Interviewer: The target is a DUF5825 family protein from Nonomuraea.

Target sequence: MTLTPDKADRADHADDLVGALGERPEDTLSFVRRLRDHLAEGVVPAWSHELPASLNWEMVCHLPPPSGTGDDADRWRRRFRIGLCYYRQGPGFIQVKDLREEPVTLLLDDPSVVDVFVRCLEPTSLRLLSADEAAAAEALLNERLLLRLGDFVVTLPYRMKRWPIPAYAV

Starting minibinder: MTDKEALEEFKKIIGLYYSHPKNHKEATRLFRELYSKATEKQRKKLMKYMENLTSKDIYKLAQ

Predicted starting complex, target first:
């Protein structure tokens, strides 16, 4: 069976941002992925889901913040701007710029690390990784480039698809 | 290898990479070779250049 993408994807966009959150770690990570991917397309959606209390907003402050009130939501909104944590892909490497805390620029050039970074752009079960993949995932976790909830991870930097003139915040 | 030579080679590799997906393997091989020969100072300069690339720059390099 082969299904074509259609107008259901647009309805899922609205419903996913409102209704799908909260119960399983992979559901939260799928929502984080959708925020990341909207941002990669230059879209900052409005949303108001409650995230798990254990989720550190500072890990995801580079992503579109929630609507509503609360100290964490207010801090996230004040912190958020385009360009806090993104990546660019080049020949055999991924370059990451991360300004969520101390400014960091990383070049990921180990093939297994690059492969795991890309694989985890979709929420991925740690239980399904080989030993080499698990070591690469651990390195990425230590660099705060994966978000882990339970046995699942998702890659955090959004793709800088449009390569701006140096003042790329515009 | 001079700083200028390293940068000009990097530009060629970026252009090759973005010219067509079929060139990704060759561009990756060339990057590995360049990066292994580069000093730490040169690697930082290449990284800075990459940070400042625009889509217009990439289009021009990929001609």
């Amino acid at each position: 069976m082969t299904l074509t993408p259609d107008k259901a994807d647009r309805a899922d966009h609205a419903d996913d941002l409102v209704g799908a959150l909260g119960e399983r770690p992979e559901d939260t990570l799928s929502f984080v992925r959708r925020l990341r991917d909207h941002l990669a397309e230059g879209v900052v959606p409005a949303w108001s889901h409650e995230l798990p209390a254990s989720l550190n907003w500072e890990m995801v402050c580079h992503l579109p913040p929630p609507s509503g009130t609360g100290d964490d939501a207010d801090r996230w909104r004040r912190r958020f701007r385009i360009g806090l944590c993104y990546y660019r892909q080049g020949p055999g490497f991924i370059q990451v710029k991360d300004l969520r805390e101390e400014p960091v620029t990383l070049l990921l050039d180990d093939p297994s690390v690059v492969d795991v970074f890309v694989r985890c752009l979709e929420p991925t079960s740690l239980r399904l990784l080989s030993a080499d993949e698990a070591a690469a995932a651990e390195a990425l976790l230590n660099e705060r480039l994966l978000l882990r909830l339970g046995d699942f991870v998702v890659t955090l930097p959004y793709r800088m698809k449009r390569w701006p003139i140096p003042a790329y915040a515009v | 290898m001079t700083d200028k030579e390293a940068l000009e080679e990097f530009k060629k590799i970026i252009g090759l990479y973005y010219s067509h997906p079929k060139n990704h393997k060759e561009a990756t091989r060339l990057f590995r070779e360049l990066y292994s020969k580069a000093t730490e100072k040169q690697r930082k300069k290449l990284m800075k250049y990459m940070e400042n690339l625009t889509s217009k720059d990439i289009y021009k390099l990929a001609q």

All structures and binding effects here are computed predictions, not measurements.

The first trial is Y35W+S55D+Y59H. What happens?

Designer: Predicted affinity is higher, so this becomes the baseline. In helix 2, binder position 35 trades packing against target L107 for packing and a hydrogen bond with D109. In helix 4, D55 gains a salt bridge to target R162 but keeps only part of serine's contact with W163. Position 59 makes no lasting contact either way. No single substitution can take the credit.

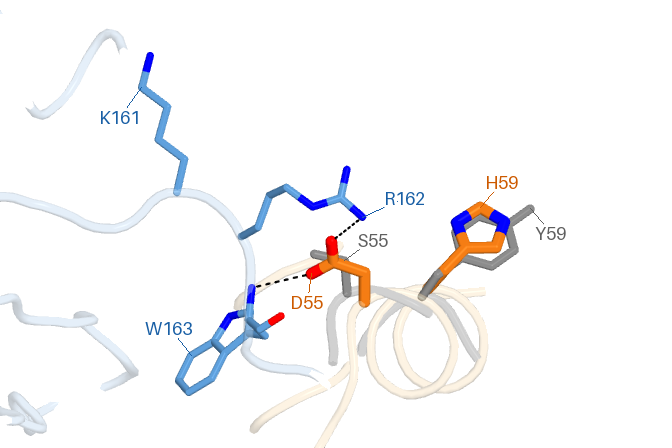
S55D and Y59H near target K161, R162 and W163, with old side chains gray, new ones orange and target residues blue. Dashes in these pictures mark polar contacts in a single prediction; only those that persist from model to model count as bonds in the text.

Interviewer: What about Y18N, in helix 1?

Designer: It scores below the baseline and is dropped. Tyrosine hydrogen-bonds to the backbone of target Q89, while asparagine, probably too short to reach, has no stable partner.

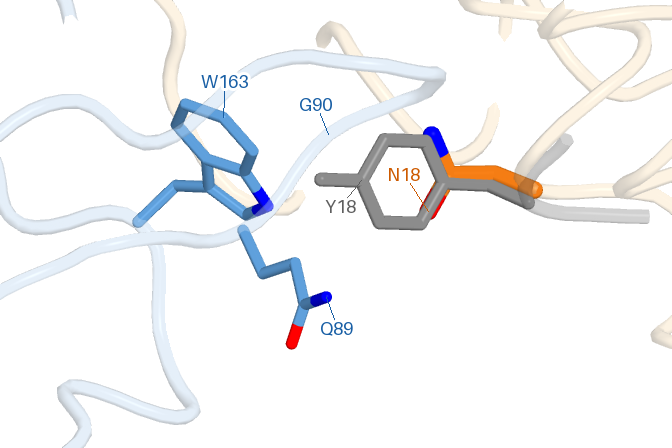
Y18N near target Q89, G90 and W163.

Interviewer: And W35Y+M50Y+D55G?

Designer: Predicted binding is far weaker, so none is kept. Binder Y35 retains the contacts with target D109, and Y50, in helix 3, adds target Q95 to methionine's packing on F93. But G55 loses both the salt bridge and the hydrogen bond, and the binder shifts. Glycine is a plausible cause, though it isn't tested alone.

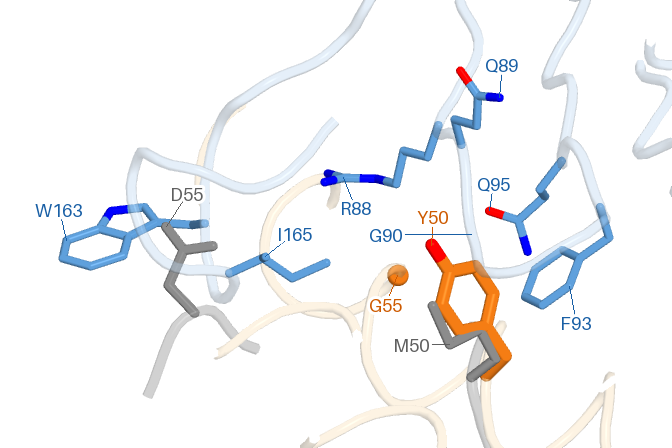
M50Y and D55G near target R88, F93, Q95 and W163.

Interviewer: What does L53G do, in the loop before helix 4?

Designer: Predicted affinity is much lower, and leucine stays. It only grazes target W163 and P164, so losing those contacts hardly explains the drop. Glycine may leave the loop too flexible.

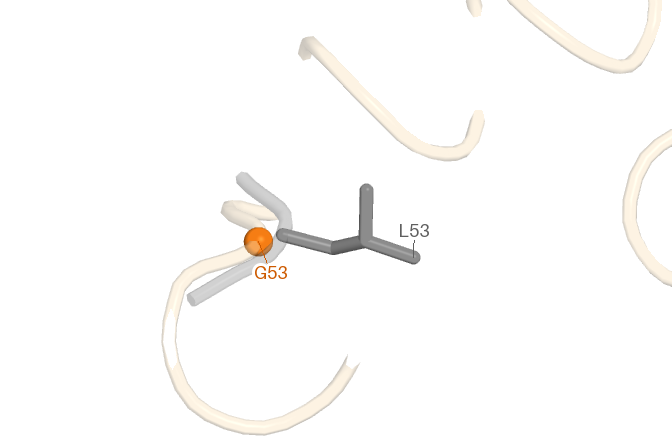
L53G, with the old binder laid onto the new pose and no target residue close enough to draw.

Interviewer: Next is F31N, in helix 2.

Designer: It scores far below the baseline and is rejected. Phenylalanine lies against target P91, G92 and F93, and with asparagine the binder has no reliable placement. That largely nonpolar patch seems to need a broad hydrophobic partner.

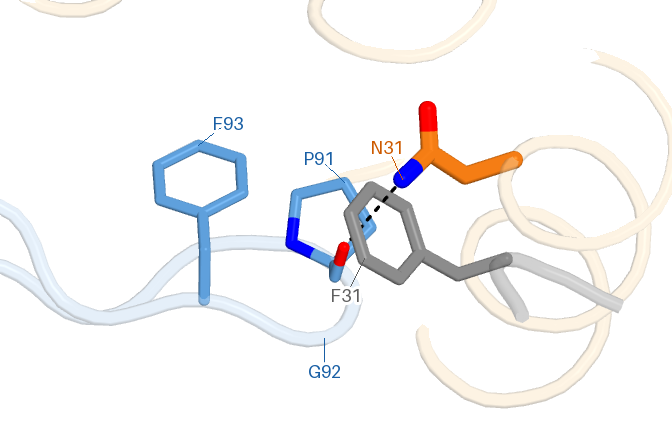
F31N near target P91, G92 and F93.

Interviewer: How does T54F fare, in the loop?

Designer: Predicted binding is much weaker, so threonine remains. It just brushes target W163 and P164, whereas phenylalanine packs against Y86 and R88. The binder moves, and its D55 loses packing with target R162 and the hydrogen bond to W163. Accommodating the ring may cost more than it gains.

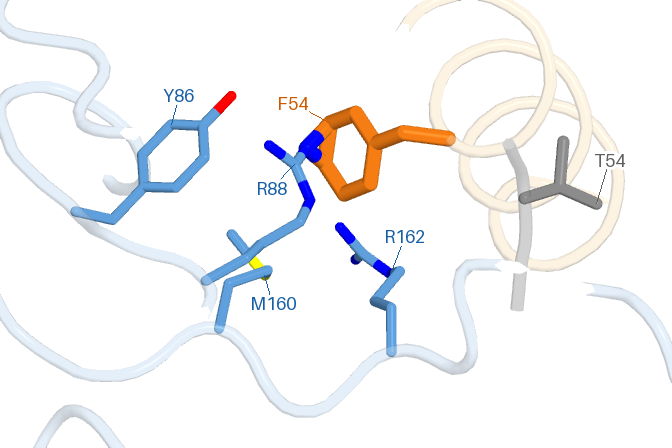
T54F near target Y86, R88 and R162, with the old binder laid onto the new pose.

Interviewer: What about M50Y alone?

Designer: This scores above the baseline and replaces it. Methionine touches only target F93, while tyrosine spans F93, Q95 and W163, plausibly filling the space better. That suggests the earlier triple suffered from its other substitutions, or from the combination.

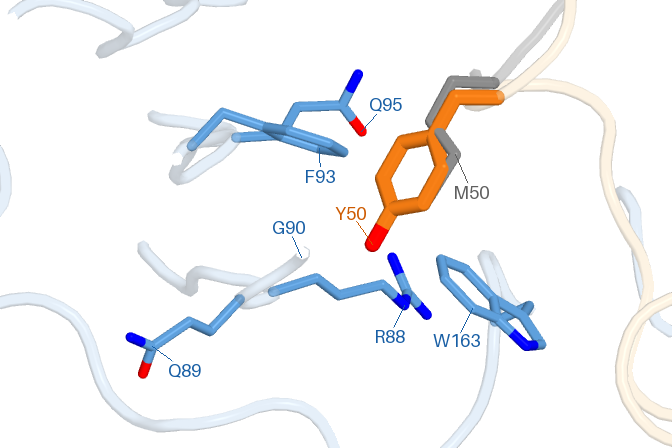
M50Y near target F93, Q95 and W163.

Interviewer: And T54G?

Designer: Predicted affinity is about the same, and the baseline stands. Like threonine, glycine has only glancing contact around target W163. Binder Y50 gains hydrogen bonds to target R88, but some packing on P91 and W163 disappears. Position 54 apparently tolerates losing its side chain better than gaining a ring.

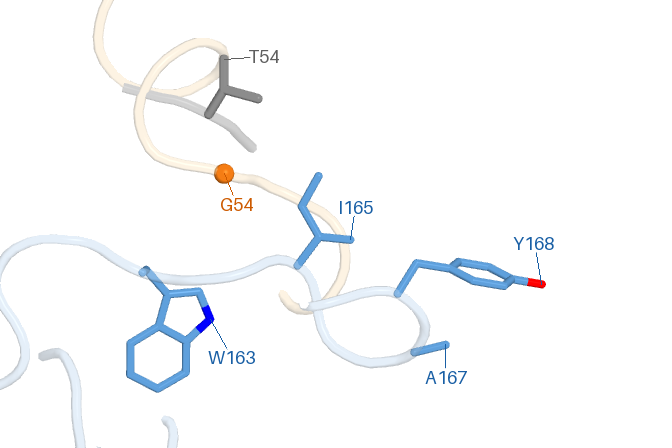
T54G near target W163 and I165.

Interviewer: What comes of D55E?

Designer: Predicted binding is stronger, making this the new baseline. Aspartate has a salt bridge to target R162 and packs against W163. Glutamate gives up the bridge, packs against both W163 and I165, and forms a backbone-to-backbone hydrogen bond with P164. With charge unchanged, the extra methylene probably improves the fit along this target loop.

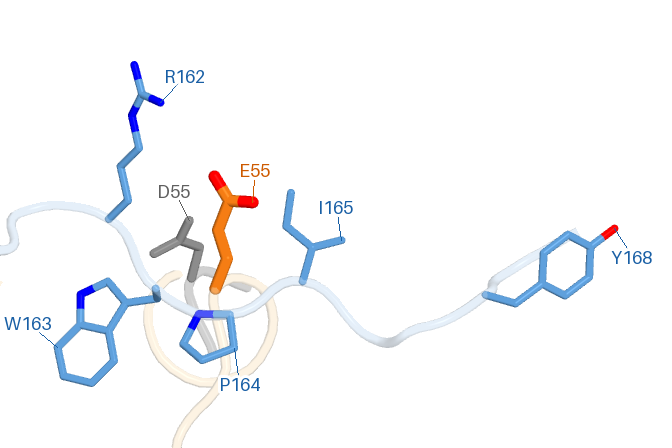
D55E near target R162, W163, P164 and I165.

Interviewer: Now Y50F, which removes the hydroxyl.

Designer: Predicted affinity is lower, so tyrosine stays. Phenylalanine keeps the packing on target F93, Q95 and W163 and adds R88 and G90. Elsewhere, though, binder I14 loses target F93, W35 loses its packing on D109, and E55 loses its backbone bond. The hydroxyl may help seat the binder, although the baseline shows no steady hydrogen bond from it.

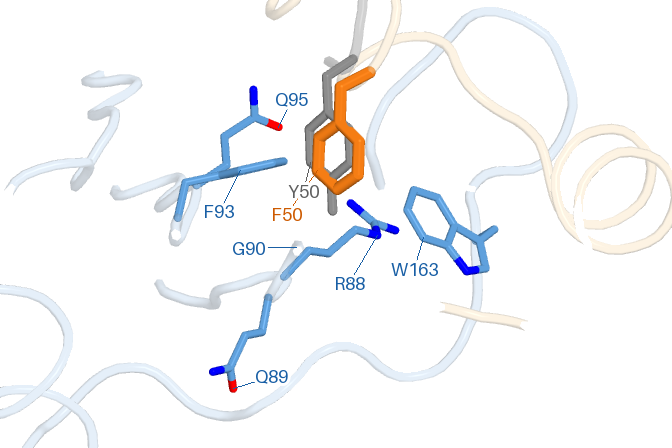
Y50F near target R88, G90, F93, Q95 and W163.

Interviewer: What about M47Y, in helix 3?

Designer: It scores level with the baseline and isn't adopted. Tyrosine keeps methionine's packing on target L107 and adds packing and a hydrogen bond with D109. Meanwhile binder I14 loses target P91 and F93, perhaps cancelling the gain.

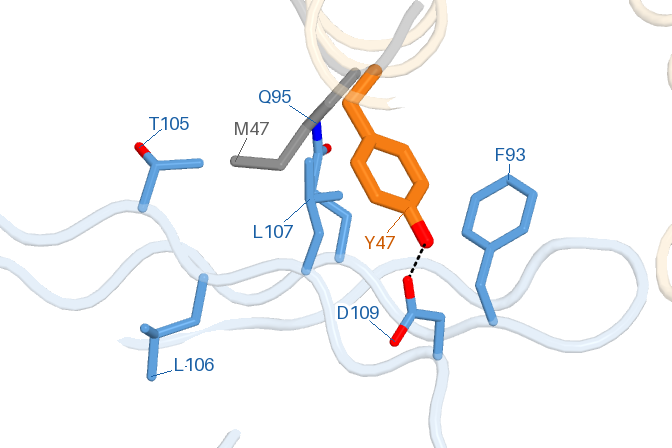
M47Y near target L107 and D109.

Interviewer: And I58V, in helix 4?

Designer: Predicted binding is essentially unchanged, so isoleucine stays. Both branched side chains rest against target W163, and the extra carbon seems dispensable.

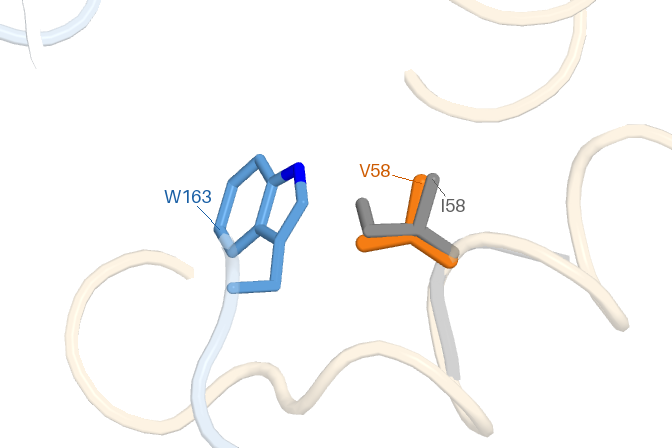
I58V beside target W163.

Interviewer: How does M47F compare?

Designer: It scores about the same as the baseline, and methionine remains. The ring reaches target F93 and D109 as well as L107. As with tyrosine here, wider contact brings no clear predicted benefit.

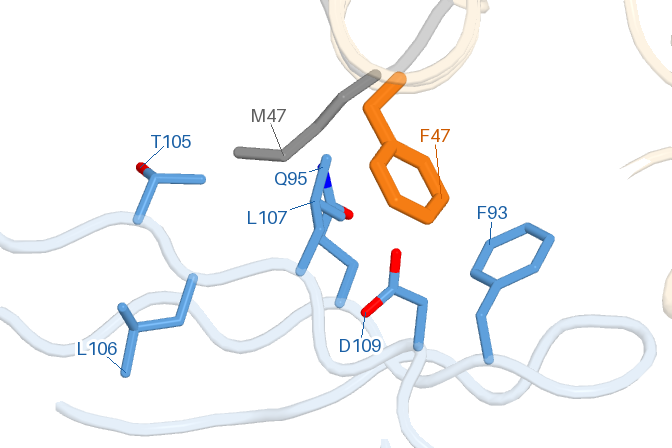
M47F near target F93, L107 and D109.

Interviewer: What happens with Y18H+F31N+L53E?

Designer: Predicted affinity is far lower, and the set is discarded. Binder H18 loses tyrosine's hydrogen bond to target Q89 and its packing on W163. N31 packs and hydrogen-bonds with target P91 but gives up G92 and F93, while E53 loses leucine's contact with W163. The binder shifts, and new salt bridges to target K97 and R88 evidently don't compensate. F31N was damaging alone, but the individual shares here are unknown.

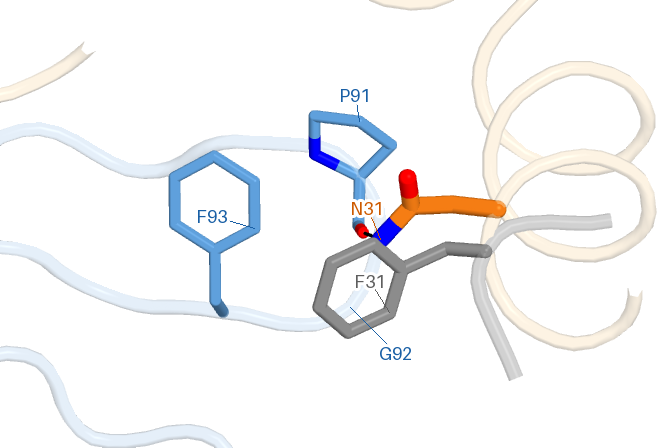
F31N near target P91, G92 and F93.

Interviewer: And F10K+F31A+Y50H?

Designer: Predicted binding is much weaker, so the baseline holds. Binder F10, in helix 1, joins F31 and Y50 in packing against target F93. With a charged, a tiny and a smaller polar side chain in their places, no dependable pose emerges. Stripping that aromatic cluster is the likely reason, though the three effects can't be separated.

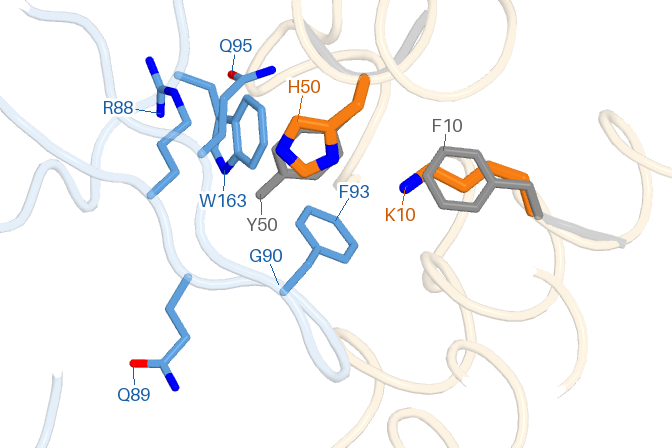
Y50H and F10K near target F93, Q95 and W163, with the variant laid onto the earlier design's pose.

Interviewer: What does L53I do?

Designer: Predicted affinity hardly moves, and leucine is retained. Both pack against target W163. Set beside the glycine result, this suggests that hydrophobic bulk matters more here than exact branching.

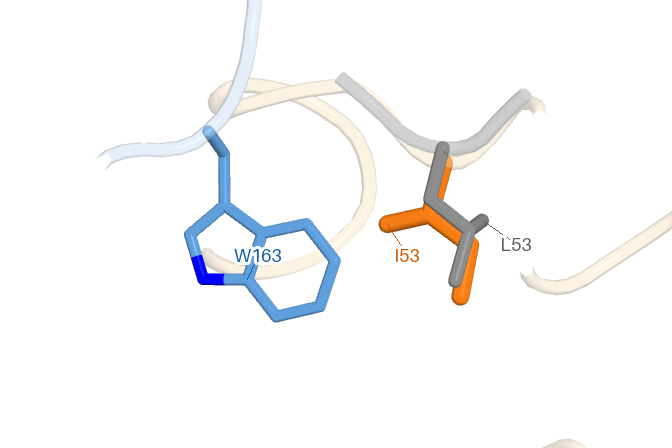
L53I beside target W163.

Interviewer: And R32V, in helix 2?

Designer: It scores on a par with the baseline and isn't carried forward. Arginine packs against target P111 and valine has no regular partner, so that contact appears to contribute little.

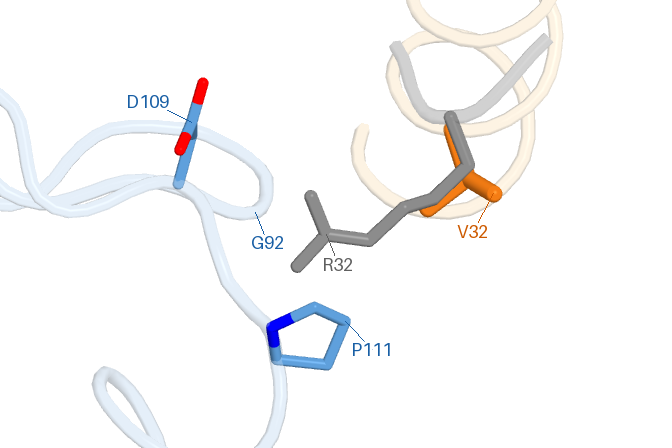
R32V near target G92, D109 and P111.

Interviewer: Which design comes out best overall?

Designer: The one carrying Y35W+M50Y+S55E+Y59H, with position 55 changed by way of aspartate. Its predicted binding is far stronger than the starting design's, and its interface is modelled with confidence.

Final sequence: MTDKEALEEFKKIIGLYYSHPKNHKEATRLFRELWSKATEKQRKKLMKYYENLTEKDIHKLAQ

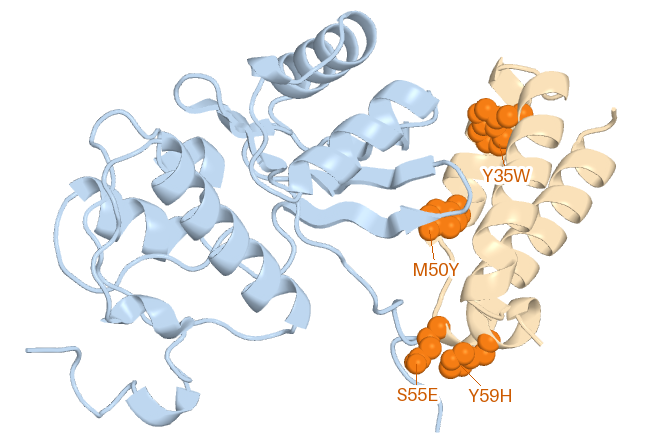
The whole final complex, with the target pale blue, the binder pale orange and side chains that differ from the start as orange spheres.

Interviewer: What does this target want from a binder?

Designer: The predictions favor hydrophobic cover over target P91, G92 and F93. Binder F31 has the clearest support there, accompanied by F10, I13, I14 and Y17, which weren't tested individually. They also favor tyrosine at binder position 18, reaching the backbone of target Q89, and tyrosine over methionine or phenylalanine at 50, spanning target F93, Q95 and W163.

Around target W163, the preference is for leucine or isoleucine at binder position 53, glutamate over aspartate at 55, and isoleucine or valine at 58. Binder W35 hydrogen-bonds to target D109, but its own benefit is unresolved, as is that of H59. Positions 32 and 47 tolerate the substitutions tried.

The predictions argue against asparagine at binder positions 18 or 31, glycine at 53, a bulky ring at 54, and dismantling the aromatic cluster around target F93. Extra contacts at one position are no sure gain, especially when the binder loses its hold elsewhere.